# Reading a Binder Interface on a Peptidase A1 Domain

Target, a Peptidase A1 domain-containing protein from the PACMAD clade: MYGSVRAPTFHFVLLKAITVAGRRINVLASVFAAGAIIDSGTVITRLPPTAYRALRTAFRAEMKMYPPARSQSILDTCFNLTGVGHVKLPRVALVFDRGAAMELHPAGILQYECLAFASSSDDKAIGIIGNVQQRTFEVLYDVRGGAVGFRRSAC

Starting design, a 68-residue minibinder: MERLVKKIKRGIYILELVRTEFPRFGVIVYTIFYFENGIVEFFIIYTRPLTDDEGIEEIEKLYNMLFN

Structures and binding outcomes alike are computed estimates of interface quality, with no experiment behind them.

## The 24–25 loop and the fourth strand

The best design so far is the starting design. The first candidate carries R24F/F25S, neighboring swaps in the loop between the binder's second and third strands. How does exchanging a charge for a ring, and a ring for a small polar group, affect binding?

Result: The predicted binding is about the same, so the best design so far stays as it was. R24 makes a side-chain hydrogen bond to the backbone of the target's K124; F24 gives that up and rests against A34 and K124. F25 covers the target's F12 and I126, while S25 only grazes I126. Binder P23 gains contact with A33. The gains and losses may roughly cancel.

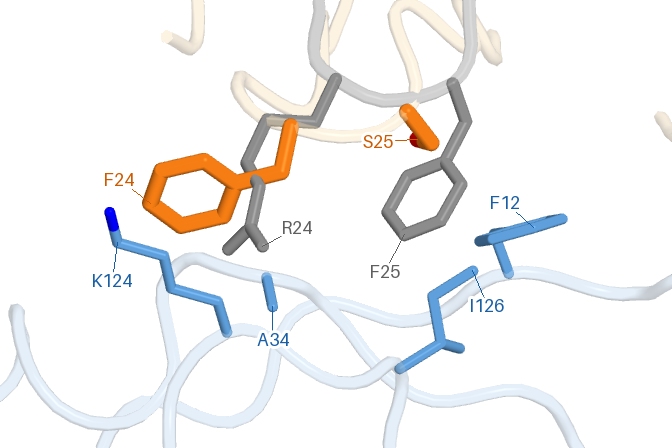
Close-up of R24F/F25S, with the old side chains in gray, the new ones in orange and the target's F12, A34, K124 and I126 in blue. These views use one predicted model apiece and draw its polar contacts as dashes; the text follows the consensus of the predictions, so the two can differ.

Next comes I44F/I45V, on the binder's fourth strand. What happens when one aliphatic side chain becomes aromatic and its neighbor shrinks slightly?

Result: No real change is predicted, and neither swap is kept. I44 has only light contact with the target's A147, V148 and G149; F44 settles on G149. V45 loses I45's contact with H11 and V13 but keeps F150 and the backbone hydrogen bond with V148. Binder R48 also loses its backbone hydrogen bond and its packing with G146. V45 is still hydrophobic, which may help explain why so little changes.

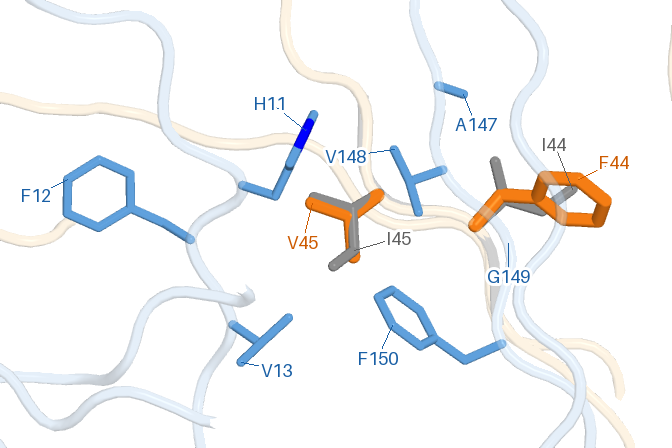
Close-up of I44F/I45V with the target's H11, F12, V13, A147, V148, G149 and F150.

Now take F25M/F42E, one swap in the loop and one on the fourth strand. Can a flexible hydrophobic side chain and a negative charge replace two aromatic rings?

Result: This candidate is expected to be a weaker binder, and the best design so far is unchanged. M25 touches the same target residues as F25, F12 and I126. F42 lies against R151; E42 adds a salt bridge with R151 and a hydrogen bond to Y141. These contacts do not explain the loss, though the missing rings may matter. The pair also leaves each swap's share unknown.

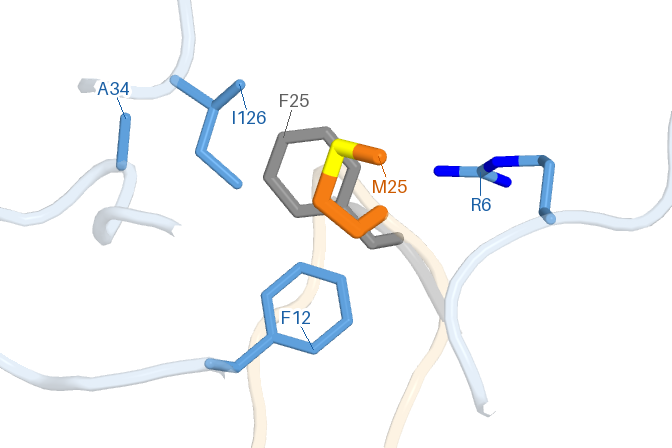
Close-up of F25M with the target's R6, F12, A34 and I126.

F43K places a positive charge in the middle of the fourth strand. Does this position accept lysine?

Result: A large loss is predicted, and F43 stays. The phenylalanine packs among the target's F96, A100, M102 and F150, and its backbone hydrogen-bonds with F150. With K43 the model finds no dependable placement, so there are no new contacts to read. A likely reason is that a charged side chain is costly to bury among hydrophobic neighbors.

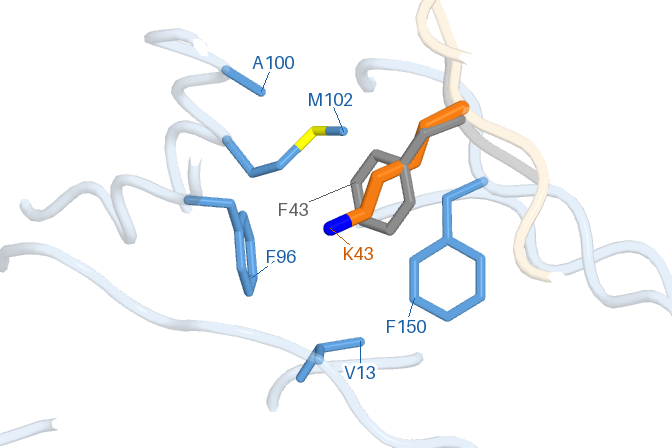
Close-up of F43K with the target's V13, F96, A100, M102 and F150.

F25L returns to the loop, this time as a single swap. Is a branched aliphatic side chain a fair substitute for the ring?

Result: The swap is predicted to weaken binding, so F25 remains. L25 still meets F12 and I126, as F25 does, and the listed contacts therefore do not account for the drop. Leucine lacks an aromatic face, which may be what costs it here.

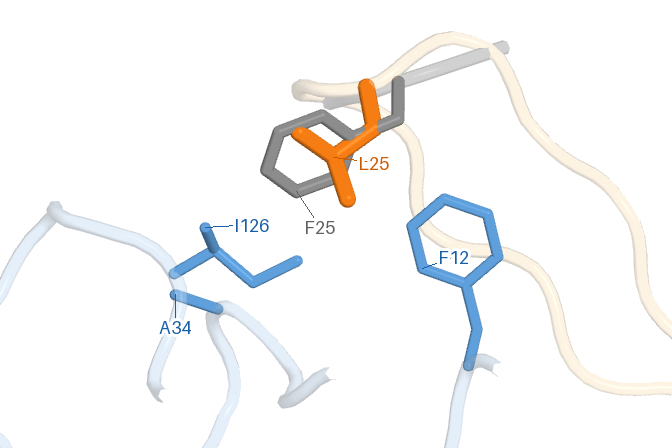
Close-up of F25L with the target's F12, A34 and I126.

## The third strand and the center of the fourth

F33Q changes a ring on the binder's third strand to a polar amide. Would hydrogen bonding make up for the lost ring?

Result: The modelled interface deteriorates, and the candidate is set aside. F33 covers the target's D97, R98 and A100. Q33 instead hydrogen-bonds to D97, both at its side chain and at its backbone. Nearby, binder T20 gains contact with L14 and a hydrogen bond to D97, E2 is no longer close to the like-charged D97, and F43 loses F96 and A100. The new polar contacts apparently do not repay the lost hydrophobic cover.

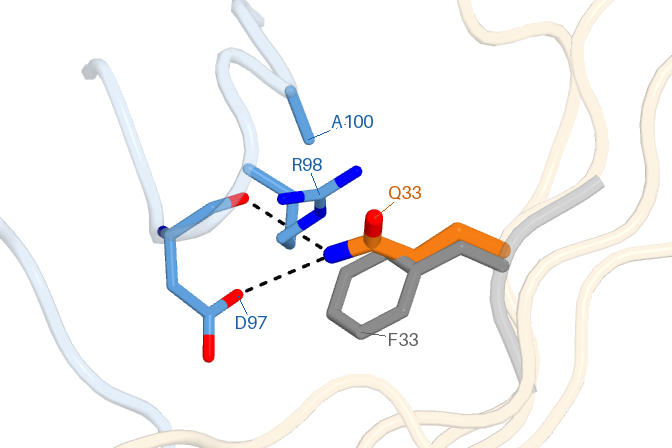
Close-up of F33Q with the target's D97, R98 and A100.

I45Q/R48H pairs a swap on the fourth strand with one in the loop that follows it. How does the interface respond to these two polar replacements?

Result: Predicted binding falls sharply, and both original residues are retained. I45 packs against the target's H11, V13 and F150 and shares a backbone hydrogen bond with V148. R48 uses its side chain to reach the backbone of G145, while its own backbone bonds with G146. The model offers no reliable arrangement for the changed complex. Glutamine's polarity may suit I45's hydrophobic surroundings poorly, but the pair alone cannot assign the blame.

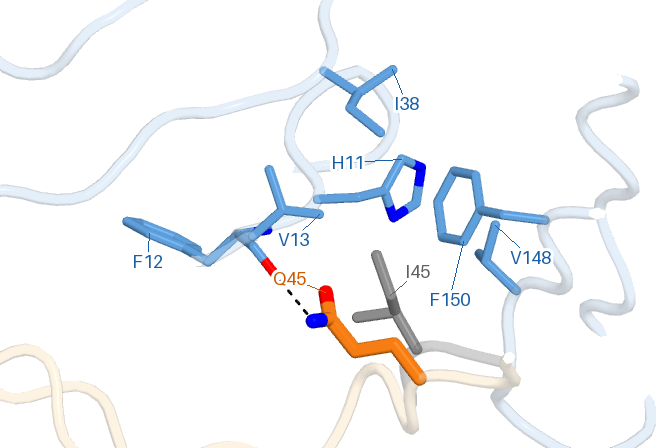
Close-up of I45Q with the target's H11, F12, V13, I38, V148 and F150.

I45Q is then tried without R48H. What does the glutamine do by itself?

Result: A large predicted loss appears again, and I45 stays. This isolates the glutamine: it is enough to produce a severe drop without any change at R48. Once more, the complex has no trustworthy modelled placement. The result fits the idea that a polar amide is a poor replacement for a side chain resting on H11, V13 and F150.

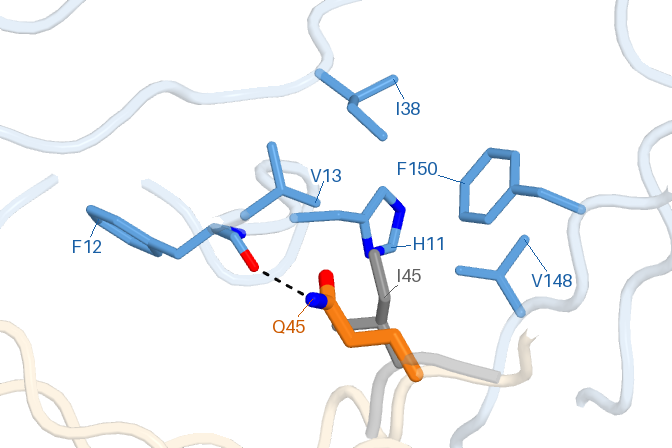
Close-up of I45Q as a single swap, with the target's H11, F12, V13, I38, V148 and F150.

R24K/F43P keeps the charge in the loop and puts proline on the fourth strand. Can the strand take it?

Result: The candidate is expected to be a much weaker binder, and the best design so far does not change. R24 normally reaches the backbone of K124, and F43 combines its hydrophobic contacts with a backbone hydrogen bond to F150. Neither new residue can be placed with confidence. Proline has no backbone N–H to donate and loses the aromatic ring, a plausible cause, though R24K is not tested separately.

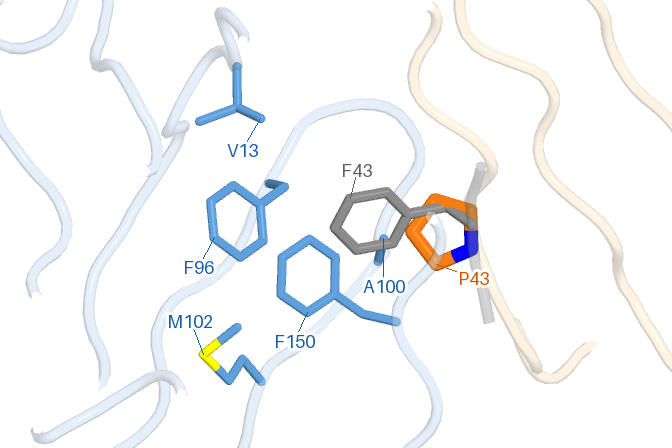
Close-up of F43P with the target's V13, F96, A100, M102 and F150.

## The second strand and its neighbors

T20W/R48H puts a large ring on the binder's second strand and a smaller side chain in the loop after the fourth. Does the added bulk help?

Result: Binding is predicted to weaken, and neither swap is carried forward. T20 has only slight contact with the target's L14 and D97; W20 settles on L14 but leaves D97. H48 still lies against G146 but loses R48's hydrogen bonds with G145 and G146. Binder E2 gains a salt bridge with R98. The lost hydrogen bonds may contribute, but the two swaps cannot be separated.

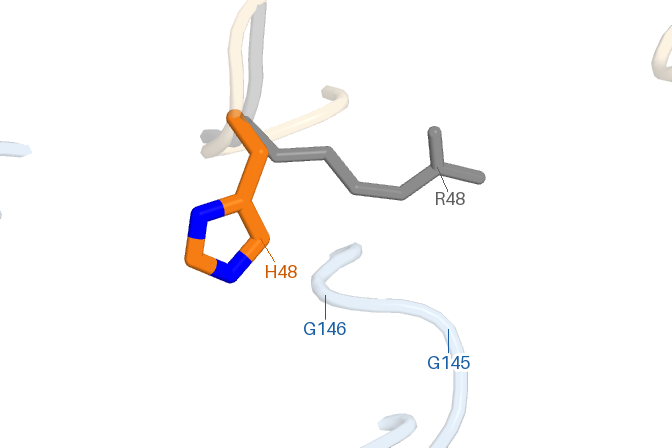
Close-up of R48H with the target's G145 and G146.

F33L exchanges the third-strand ring for a smaller hydrophobic side chain. Is hydrophobicity enough at this position?

Result: The predicted loss is large, so F33 is kept. The phenylalanine spans D97, R98 and A100, whereas the complex with L33 has no dependable modelled placement. Leucine is hydrophobic but not aromatic, which suggests that the ring itself matters here.

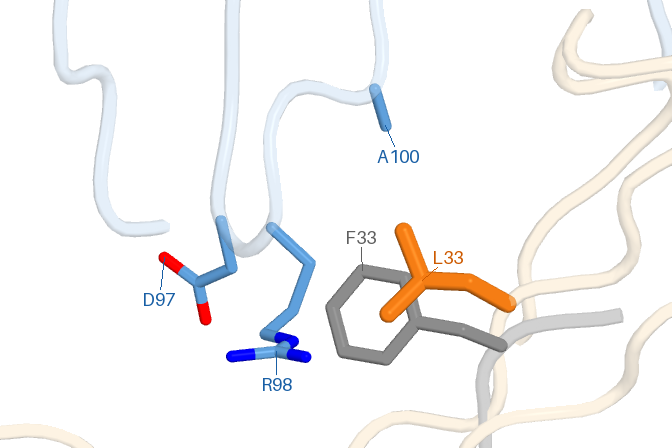
Close-up of F33L with the target's D97, R98 and A100.

T20H returns to the second strand with a ring that can also hydrogen-bond. What does histidine do beside L14 and D97?

Result: A predicted gain, and T20H joins the best design so far. Where T20 has only slight contact, H20 rests on both L14 and D97 and hydrogen-bonds to D97. Histidine's polar ring can plausibly serve a hydrophobic neighbor and an acidic one together.

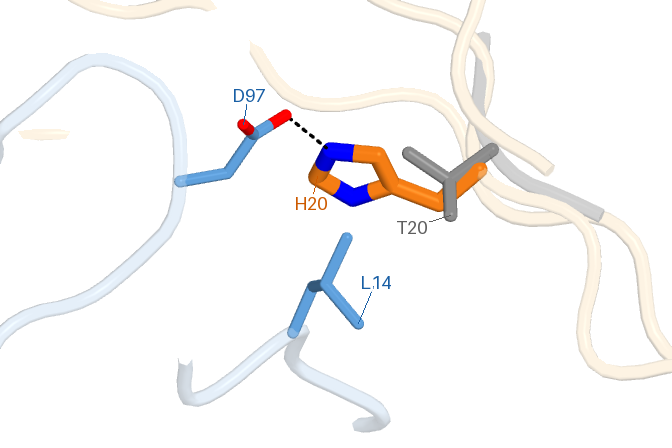
Close-up of T20H with the target's L14 and D97.

From this H20 design, E2R/F22Y reverses a charge on the first strand and adds a hydroxyl on the second. How do these changes suit the target?

Result: Predicted binding drops steeply, and the H20 design remains the best so far. E2 touches L14 and forms a salt bridge with K16, although it lies near the like-charged D97. R2 pairs with D97 instead, but gives up K16 and comes close to the positive R98. F22 covers F12, V13 and G35; Y22 keeps only F12. Trading one charge clash for another may be part of the cause, but the swaps are not separated.

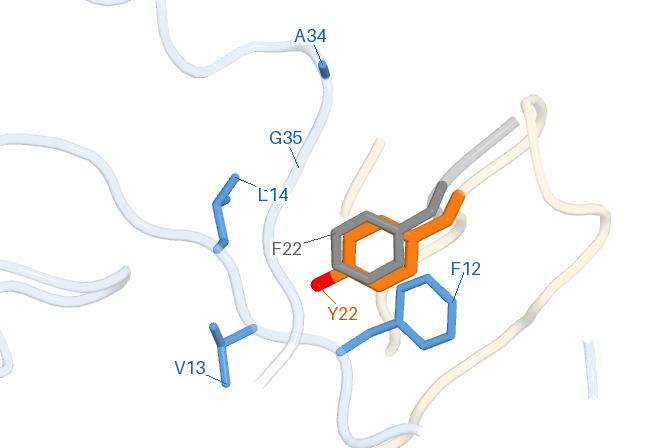
Close-up of F22Y with the target's F12, V13, L14, A34 and G35.

## The first strand and the outer fourth strand

E2D/F42V shortens an acid on the first strand and replaces a ring on the fourth. Do the smaller side chains serve as well?

Result: This candidate is predicted to bind less well, and both swaps are dropped. D2 loses E2's contact with L14 and its salt bridge with K16, yet stays close to the like-charged D97. V42 still touches R151, as F42 does. Elsewhere H20 loses L14, and R48 loses its backbone hydrogen bond with G146. Aspartate's shorter reach may explain the missing salt bridge, but the overall loss belongs to the pair.

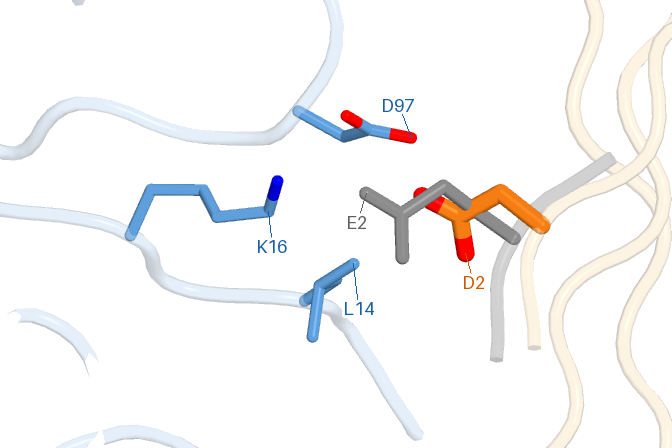
Close-up of E2D with the target's L14, K16 and D97.

I45Y puts a large aromatic side chain with a hydroxyl on the fourth strand. Can it take isoleucine's place?

Result: A severe loss is predicted, and I45 stays. In the best design so far, I45 packs against V13 and F150 and holds a backbone hydrogen bond with V148. The model gives Y45 no reliable position. Tyrosine's extra size, its polar hydroxyl or both may be unsuited to this spot.

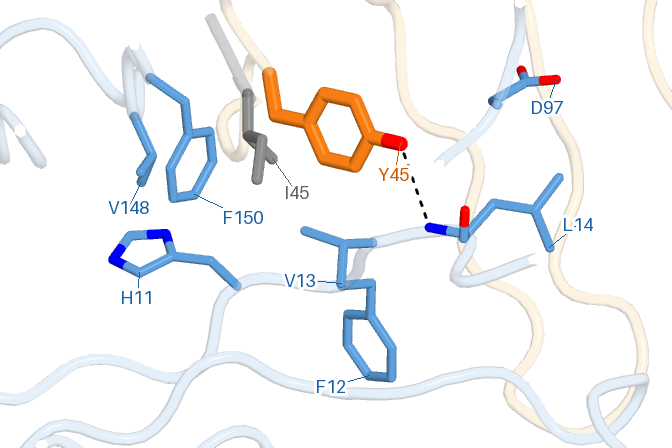
Close-up of I45Y with the target's H11, F12, V13, L14, D97, V148 and F150.

F42Y/I44K changes two fourth-strand positions, adding a hydroxyl at one and a positive charge at the other. What do they do together?

Result: The modelled interface improves, and both swaps are carried forward. F42 touches only R151, while Y42 also reaches L140, G149 and F150. I44 has only light contact with the target, but K44 packs against D142 and A147 and forms a salt bridge with D142. R24 loses its packing on K124, and R48 its backbone hydrogen bond with G146. Lysine's charge suits the acidic D142, though the gain belongs to the pair.

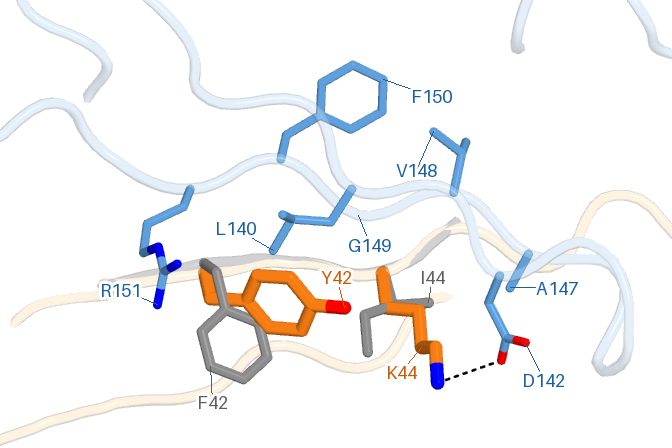
Close-up of F42Y/I44K with the target's L140, D142, A147, V148, G149, F150 and R151.

The best design overall carries T20H, F42Y and I44K, and is predicted to bind far more strongly than the start: MERLVKKIKRGIYILELVRHEFPRFGVIVYTIFYFENGIVEYFKIYTRPLTDDEGIEEIEKLYNMLFN

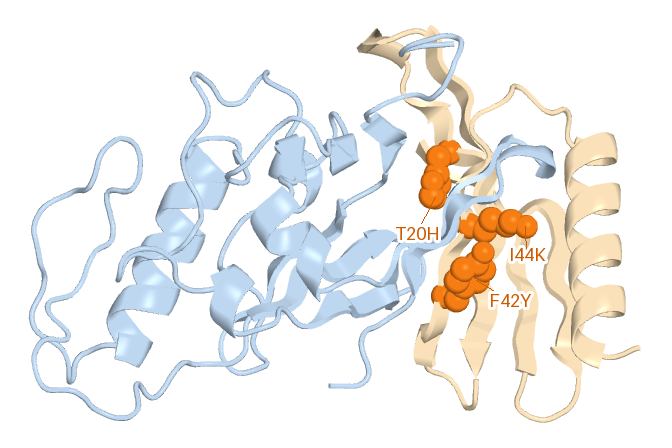
The whole final complex, with the target in pale blue, the binder in pale orange and the side chains that differ from the start as orange spheres.

## What this target wants from a binder

The predictions favor a hydrophobic core with matched charges around it. At F43, beside the target's F96, A100, M102 and F150, they favor phenylalanine over lysine; proline also does badly, though alongside R24K. At I45 they favor a compact aliphatic side chain: glutamine and tyrosine each bring a large loss, while valine is tolerated together with I44F. F33, over D97, R98 and A100, should keep its ring, since neither leucine nor glutamine replaces it.

F25 is less clear. Leucine alone weakens the prediction, yet serine beside R24F leaves it about level.

Around the core, the predictions favor side chains that answer the target's charges. Histidine at position 20 suits L14 and D97, and this is the one gain isolated to a single swap. Lysine at 44 fits the acidic D142, and tyrosine at 42 widens contact near R151, but their gain is shared. Glutamate at 2 pairs with K16; arginine and aspartate there appear only in weaker pairs, so its importance is likely rather than shown. The same caution applies to keeping F22 and R48.

What the predictions advise against is polarity or excess bulk at 45, a charge at 43, and loss of the ring at 33. They also warn that a new salt bridge or hydrogen bond does not guarantee a gain: F42E, F33Q and E2R all appear in candidates that add such contacts and still score as weaker.